# Side-chain swaps in a minibinder against FliW

The target was the bacterial flagellar assembly factor FliW.

Target sequence: MSITETKYFGKISFEPESELEFPRGLPGFDGRKRFLAVTFPASEPLVYLQSLEDPDLCFITMPLLAVDPRYRLTVGREDLNLLGLPPASQPRIGVDVMCLTVLSMREEGPTANLLAPIVVNLRNRRAVQAIAPEGEYSHQFELMPAEAPVCS

Starting binder, the first template: NIPRKGLTREEYQSLFPAAGNPEYSEEEVERAARRARERYVRILWEFVADEESGLGGVLSAAAR

Predicted starting complex, target first:
Amino acid sequence: MSITETKYFGKISFEPESELEFPRGLPGFDGRKRFLAVTFPASEPLVYLQSLEDPDLCFITMPLLAVDPRYRLTVGREDLNLLGLPPASQPRIGVDVMCLTVLSMREEGPTANLLAPIVVNLRNRRAVQAIAPEGEYSHQFELMPAEAPVCS
Amino acid sequence: NIPRKGLTREEYQSLFPAAGNPEYSEEEVERAARRARERYVRILWEFVADEESGLGGVLSAAAR
Repeated sequence: MSITETKYFGKISFEPESELEFPRGLPGFDGRKRFLAVTFPASEPLVYLQSLEDPDLCFITMPLLAVDPRYRLTVGREDLNLLGLPPASQPRIGVDVMCLTVLSMREEGPTANLLAPIVVNLRNRRAVQAIAPEGEYSHQFELMPAEAPVCS
Repeated sequence: NIPRKGLTREEYQSLFPAAGNPEYSEEEVERAARRARERYVRILWEFVADEESGLGGVLSAAAR
């Protein structure tokens, strides 16, 4: 049982086996490699990725397929190697990996980064932020498009 | 409201049950995702409106 301080959640205890390891870190945060996924029943399906190295650093994510159920994950060969996955085939979301999309708030409304999802190997808990092929997915996918009806 | 830490395979599948369940058809997954997305966008807006939850600051950092 380990304990970490967090800006948004205070002290959190966790099992060391539950850590996520980003061998390359996150883009823009290269020195931050160890994260903890935290969920709350009241805010499901949001998943907070809390840095174990920087108490102030926390990303808000949710399952990628809840945003785009037709998403086709493509993980490059170097990322497959970092994840400890075989290079011959793509991993299956929910089976081989979990796949989270990072949420942001812009003036135009909430967005999800479909260009660079966070992919976690469910067996060894290694993770990367994987860049999708050029032109296929937006890094600022609108969750409430301006011309779409408000939720039903 | 007690936090869960670690997000196991089972917990991940529970957050969005249709994903990672091979018994679901593509159509069923799409329908479940649309309903979940609509619900979750509303939750996200509530978190953004409450700056003390930290959503605004965290979302800004992630946008980079």

All structures and binding effects described here were computed, not measured.

## Trial 1: Leu44 to Lys

Swapping binder Leu44 to Lys was predicted to impair binding severely. The leucine, in helix 2, had rested against target Pro110, and the variant could not be placed reliably on FliW. The likely problem was a charge pushed into a nonpolar contact, with nothing to compensate for the water it would shed.

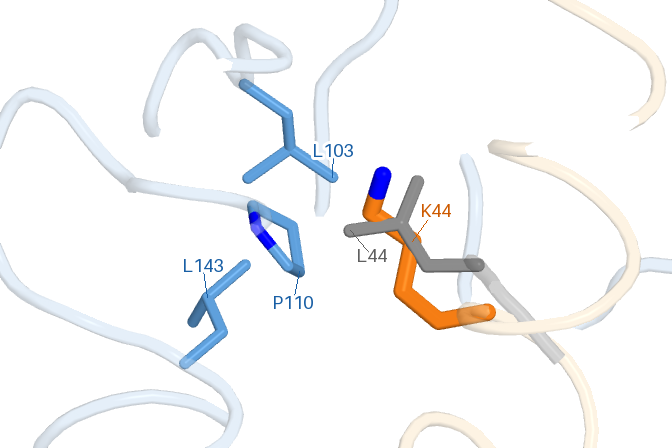
Leu44 to Lys, with the old side chain gray, the new one orange, and target Leu103, Pro110 and Leu143 blue. Dashes in these pictures mark polar contacts in a single prediction; the text goes by what most predictions agree on, which may be fewer bonds.

## Trial 2: Tyr12 to Val

Predicted affinity was far lower with binder Tyr12 to Val. From helix 1, the tyrosine had contacted target Pro63, Gly94, Met98 and Leu100 and hydrogen-bonded to the backbone of Cys99. The variant gave no dependable complex, probably because valine offers neither the ring's reach nor its hydroxyl.

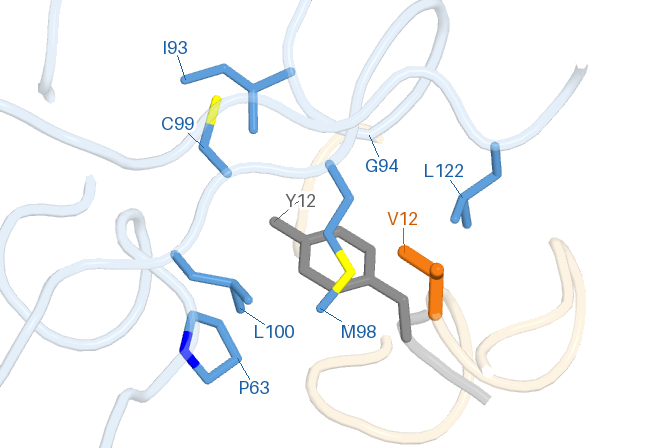
Tyr12 to Val among target Pro63, Gly94, Met98, Cys99 and Leu100.

## Trial 3: Tyr40 to Glu

With Tyr40 to Glu in helix 2, the design was expected to be a much weaker binder. The ring had lain against target Met62, and the variant's position on FliW was uncertain. A carboxylate presumably made a poor neighbour for that greasy side chain.

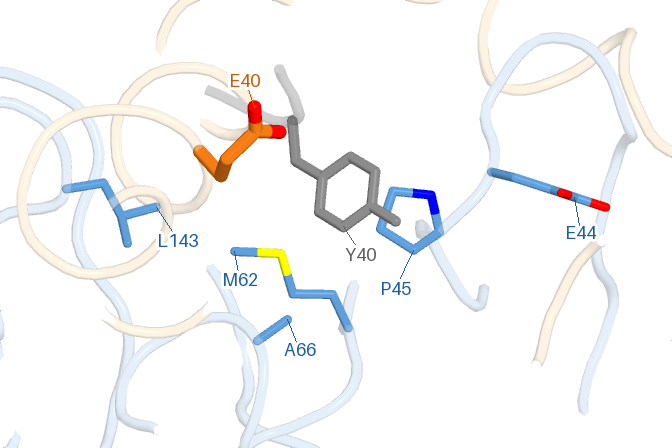
Tyr40 to Glu, with the variant laid onto the template's pose, near target Pro45, Met62 and Ala66.

## Trial 4: Phe47 to His

Binder Phe47 to His left predicted affinity about the same. Phenylalanine had touched target Ser43 and Leu46 from helix 2, whereas the smaller, more polar histidine found no lasting partner. Those contacts apparently contributed little, and the template kept Phe47.

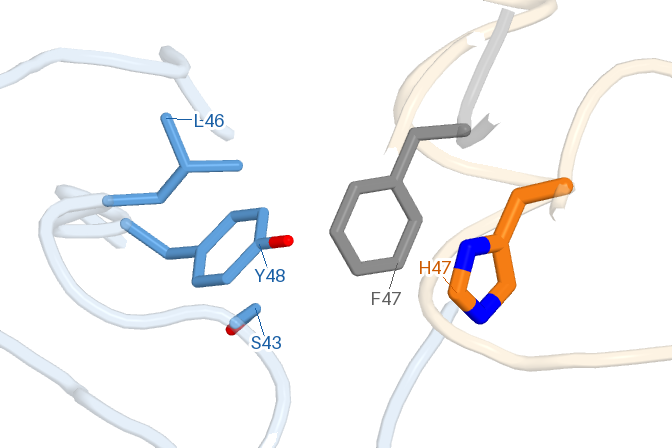
Phe47 to His beside target Ser43, Leu46 and Tyr48.

## Trial 5: Leu55 to Arg

In the binder's helix 3, Leu55 to Arg was predicted neither to improve nor to impair binding. Leucine had only grazed target Ile60, and arginine held no persistent contact, perhaps leaving its charge in solvent. Binder Arg37 picked up target Leu143, while binder Val58 lost target Tyr8 and Cys58. The swap was not kept.

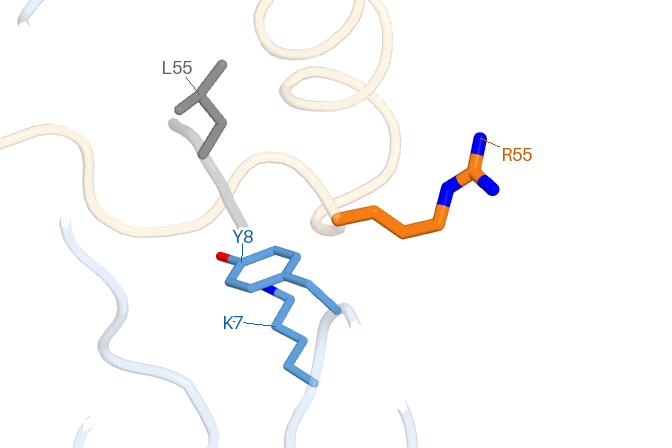
Leu55 to Arg, with the old binder laid onto the new pose, near target Lys7 and Tyr8.

## Trial 6: Glu38 to Phe

Changing binder Glu38 to Phe was predicted to diminish binding. This helix 2 glutamate had no regular partner on FliW, and the variant yielded no trustworthy arrangement to inspect, so the contacts did not explain the loss.

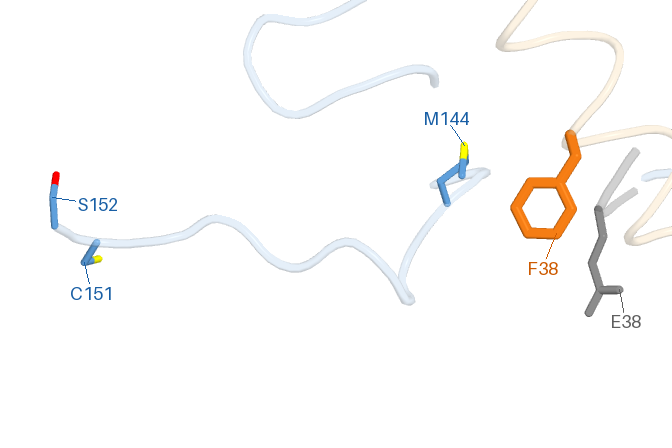
Glu38 to Phe near target Met144, Cys151 and Ser152.

## Trial 7: Ala33 to Ile

The Ala33 to Ile variant was expected to be a weaker binder. Alanine had fitted against target Ala66 and Pro69, while isoleucine left the docking unresolved. Helix 2 may have passed too close to FliW here to accommodate a bulky, branched side chain.

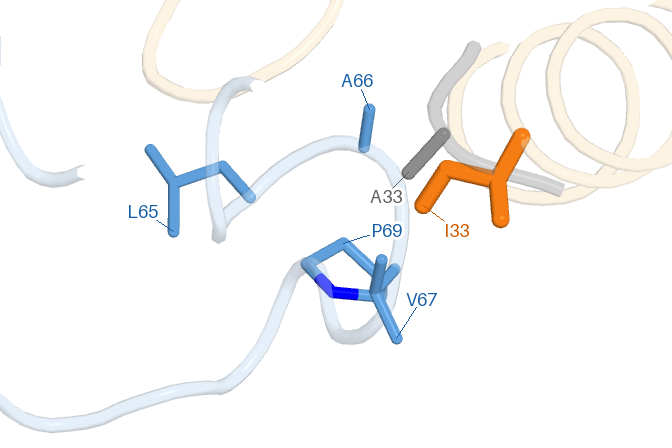
Ala33 to Ile beside target Ala66, Val67 and Pro69.

## Trial 8: Val58 to Asn

Predicted affinity hardly moved with binder Val58 to Asn. The helix 3 valine had contacted target Tyr8, Cys58 and Ile60; asparagine kept only Tyr8 but also hydrogen-bonded to it. The polar bond plausibly offset the lost nonpolar contacts, and the template stayed as it was.

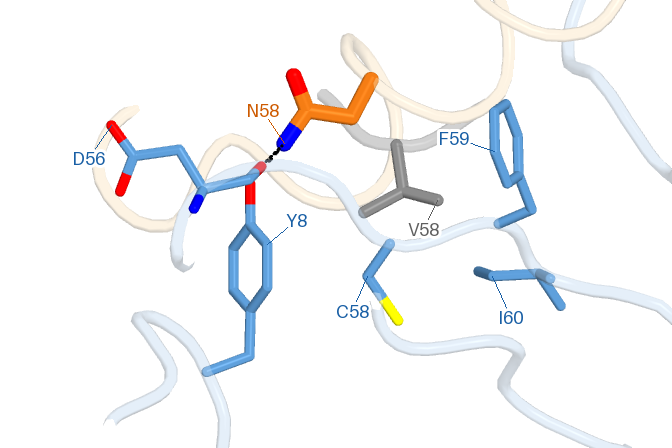
Val58 to Asn with target Tyr8, Cys58 and Ile60.

## Trial 9: Tyr12 to Gly

Binder Tyr12 to Gly was predicted to impair binding. It removed the ring that had met target Pro63, Gly94, Met98 and Leu100, along with the bond to Cys99, and no reliable complex emerged. As with valine, losing the tyrosine seemed to be the problem, though the contacts did not show why valine fared worse.

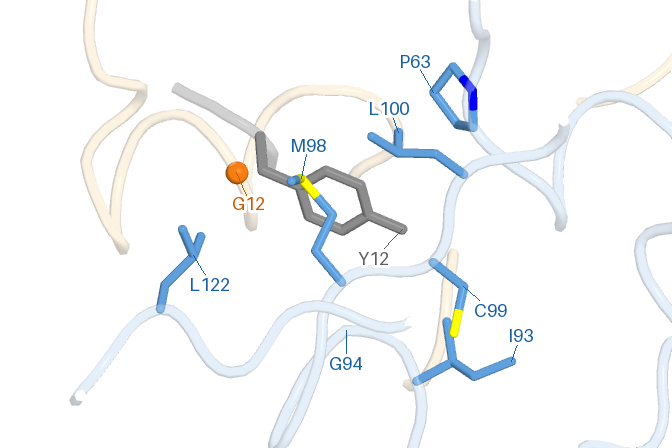
Tyr12 to Gly among target Pro63, Met98, Cys99 and Leu100.

## Trial 10: Gly20 to Phe

Swapping binder Gly20 to Phe was predicted to boost binding greatly. In the loop after helix 1, glycine had made no lasting contact, whereas phenylalanine reached target Leu65 and Gly94. The ring probably extended the nonpolar patch that binder Phe16 and Ala19 already formed over target Leu65. Binder Tyr12, Arg37 and Val41 also gained packing against target Cys99, Leu143 and Pro110, respectively. This variant became the template.

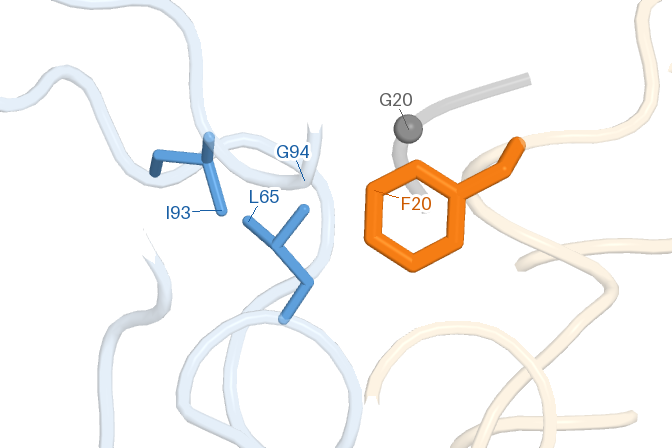
Gly20 to Phe beside target Leu65, Ile93 and Gly94.

## Trial 11: Lys5 to Val

With Lys5 to Val, the design was expected to bind about as well as the template. In the binder's N-terminal loop, lysine had touched target Ile12, Phe14 and Leu36 and hydrogen-bonded to the Ser13 backbone. Valine retained just Phe14 and Leu36, suggesting that a short hydrocarbon was enough. The swap was not adopted in this trial.

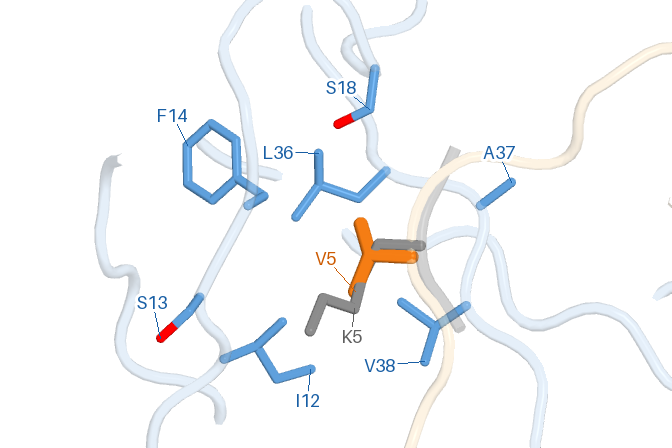
Lys5 to Val near target Ile12, Ser13, Phe14 and Leu36.

## Trial 12: Ser60 to Arg

Predicted affinity was higher with binder Ser60 to Arg. The helix 3 serine had no stable partner, and arginine merely brushed target Met105, too little to explain the gain. The effect may have been indirect: binder Trp45 gained target Pro110 and Pro149, and binder Leu55 settled against target Ile60, although binder Gly6 lost its bond to target Arg125 and binder Val58 left target Cys58. Arg60 joined Phe20 in the template.

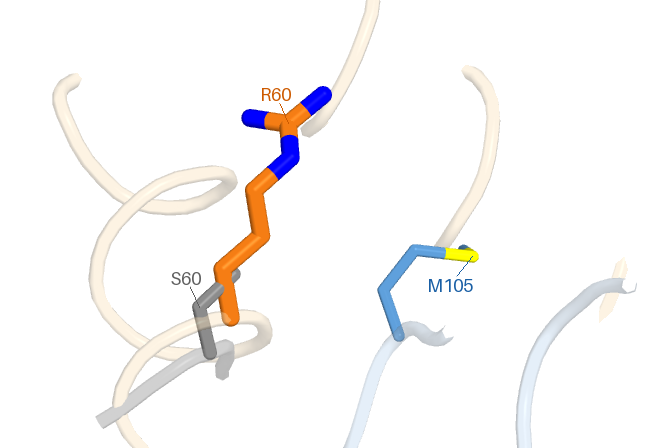
Ser60 to Arg beside target Met105.

## Trial 13: Pro3 to Ile and Lys5 to Thr

Together, binder Pro3 to Ile and Lys5 to Thr made little difference to predicted affinity. Isoleucine lay against target Phe40 as proline had, while threonine kept target Phe14 and Leu36 but gave up Ile12 and Ser13. Binder Asn1 lost its contacts, and binder Gly6 traded a backbone bond with target Ala37 for one with Arg125. The loop seemed adaptable, and neither swap was kept.

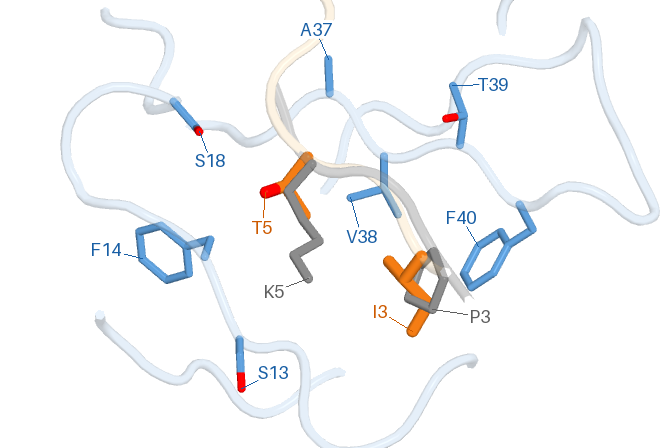
Pro3 to Ile and Lys5 to Thr near target Ser13, Phe14 and Phe40.

## Trial 14: Lys5 to Val and Tyr40 to Val

Combining binder Lys5 to Val with Tyr40 to Val was predicted to improve binding. Val5 again held only target Phe14 and Leu36. In this template Tyr40 had contacted target Pro45, Leu46, Met62 and Pro63, and valine kept all but Pro63. Nearby, binder Glu38 reached target Met144 and binder Arg39 hydrogen-bonded to the backbone of target Ala42.

Since Val5 alone had been neutral on an earlier template, position 40 was the likelier source of the gain, but Val40 was never tested alone. Unlike glutamate, valine preserved a nonpolar surface, and its smaller size may have let helix 2 seat more closely. Both swaps entered the template.

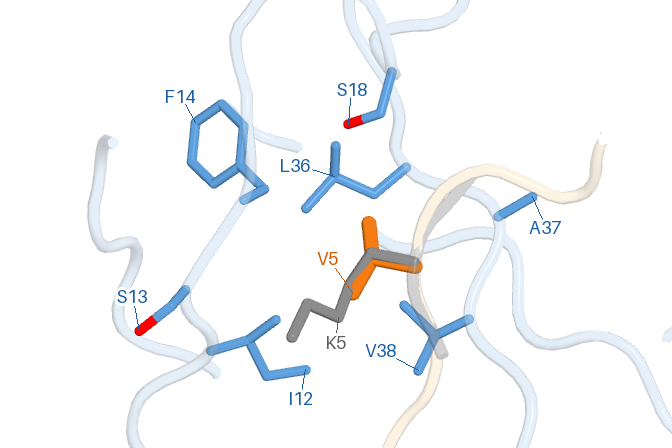
Lys5 to Val with target Ile12, Phe14 and Leu36.

## Trial 15: Trp45 to Arg

Binder Trp45 to Arg was predicted to leave binding essentially unchanged. The helix 2 indole had rested on target Met105 and Pro110, while arginine only skimmed Met105 and Met144. Binder Arg37 gained target Leu143 as binder Glu38 lost target Met144. The large ring appeared dispensable, though the template retained it.

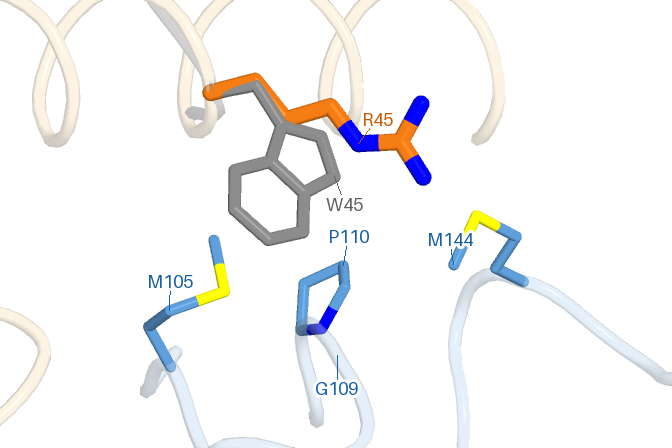
Trp45 to Arg near target Met105, Pro110 and Met144.

## Trial 16: Gly6 to Asp

The Gly6 to Asp variant was expected to be a comparable binder. Glycine's backbone had hydrogen-bonded to target Ala37 and Arg125; aspartate bonded to target Ser18 instead. One polar attachment may have substituted for the others in this loop. Gly6 stayed in the template.

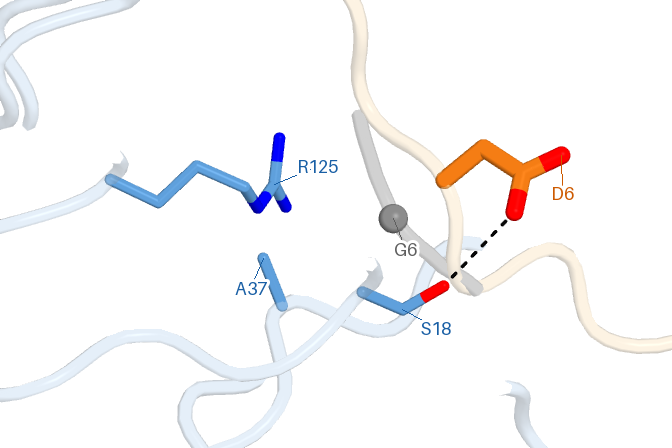
Gly6 to Asp with target Ser18, Ala37 and Arg125.

## Trial 17: Leu44 to Phe and Leu59 to Ala

With binder Leu44 to Phe and Leu59 to Ala together, predicted affinity was lower. Phenylalanine kept leucine's contacts with target Leu46 and Leu103 and added Ile60, Met105 and Pro110. In helix 3, Leu59 had covered target Ile60, Leu103, Ser104 and Met105 and made a backbone hydrogen bond with Met105, whereas alanine scarcely reached Ile60.

Binder Phe47 and Leu55 also lost contacts. Helix 3 may have lost its anchor, or the larger ring may have displaced its neighbours; the pair could not separate these explanations. Both swaps were dropped.

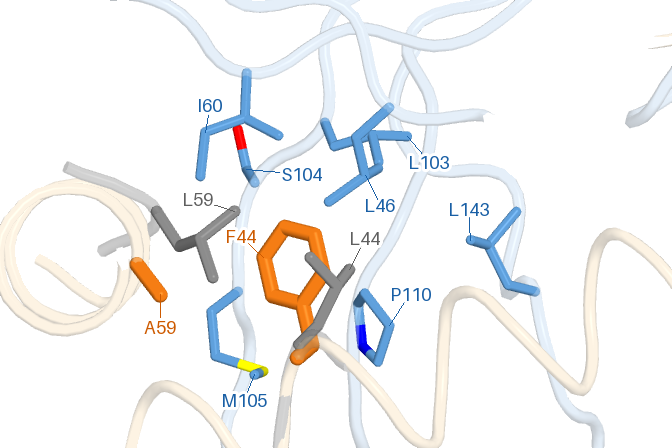
Leu44 to Phe and Leu59 to Ala among target Leu46, Ile60, Leu103 and Met105.

## Trial 18: Ala33 to Ser

Predicted affinity held level with binder Ala33 to Ser. Alanine had touched target Ala66 and Pro69; serine kept Pro69 and hydrogen-bonded to the Ala66 backbone, while binder Arg37 lost its bonds to the backbone of target Ala66 and Val67. Set beside isoleucine, this suggested that size mattered more than polarity here. The template kept alanine.

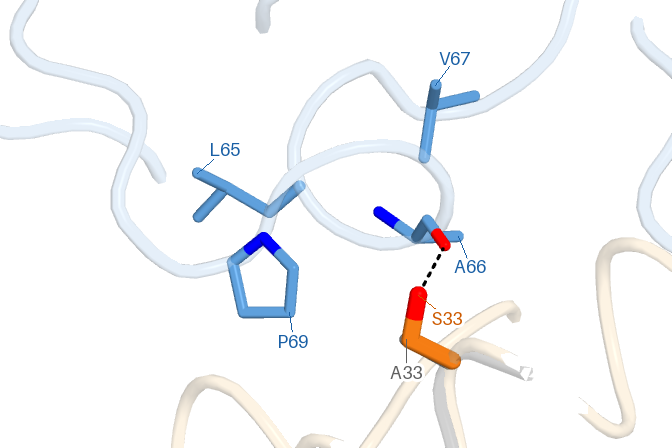
Ala33 to Ser beside target Ala66, Val67 and Pro69.

## Trial 19: Pro3 to Ala

Binder Pro3 to Ala had no appreciable effect on predicted binding. Alanine met target Phe40 just as proline and isoleucine had, so the loop apparently did not depend on proline's rigidity. The swap was not carried forward.

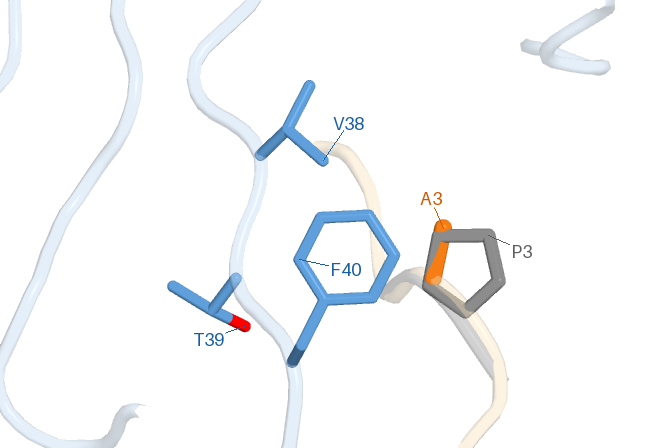
Pro3 to Ala near target Val38, Thr39 and Phe40.

## The best design and what FliW wants

The best design was the template from trial 14, carrying Lys5 to Val, Gly20 to Phe, Tyr40 to Val and Ser60 to Arg. Its interface was modelled with confidence, and it was expected to be a much stronger binder than the start.

Final sequence: NIPRVGLTREEYQSLFPAAFNPEYSEEEVERAARRARERVVRILWEFVADEESGLGGVLRAAAR

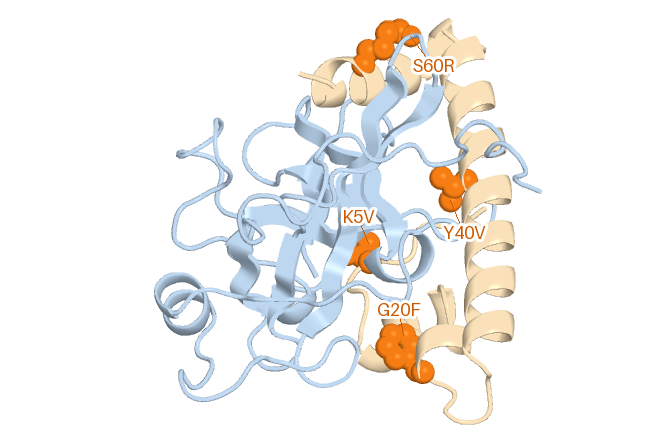
The whole final complex, with FliW pale blue, the binder pale orange and the side chains that differ from the start as orange spheres.

The predictions favored aromatic side chains at two binder positions: Tyr12, which combined broad packing with a hydrogen bond to target Cys99, and Phe20, which covered target Leu65 and Gly94. Along helix 2 they favored a small residue at 33, a nonpolar one such as valine at 40, and leucine at 44. In helix 3 they favored Arg60, for unclear reasons, and probably Leu59, though its only test was part of a pair.

Binder positions 3, 5, 6, 45, 47, 55 and 58 tolerated the swaps tried. The changes to avoid, on these predictions, were shortening Tyr12, adding bulk at 33, placing phenylalanine at 38, and introducing charge at 40 or 44, where the binder met a nonpolar face of FliW.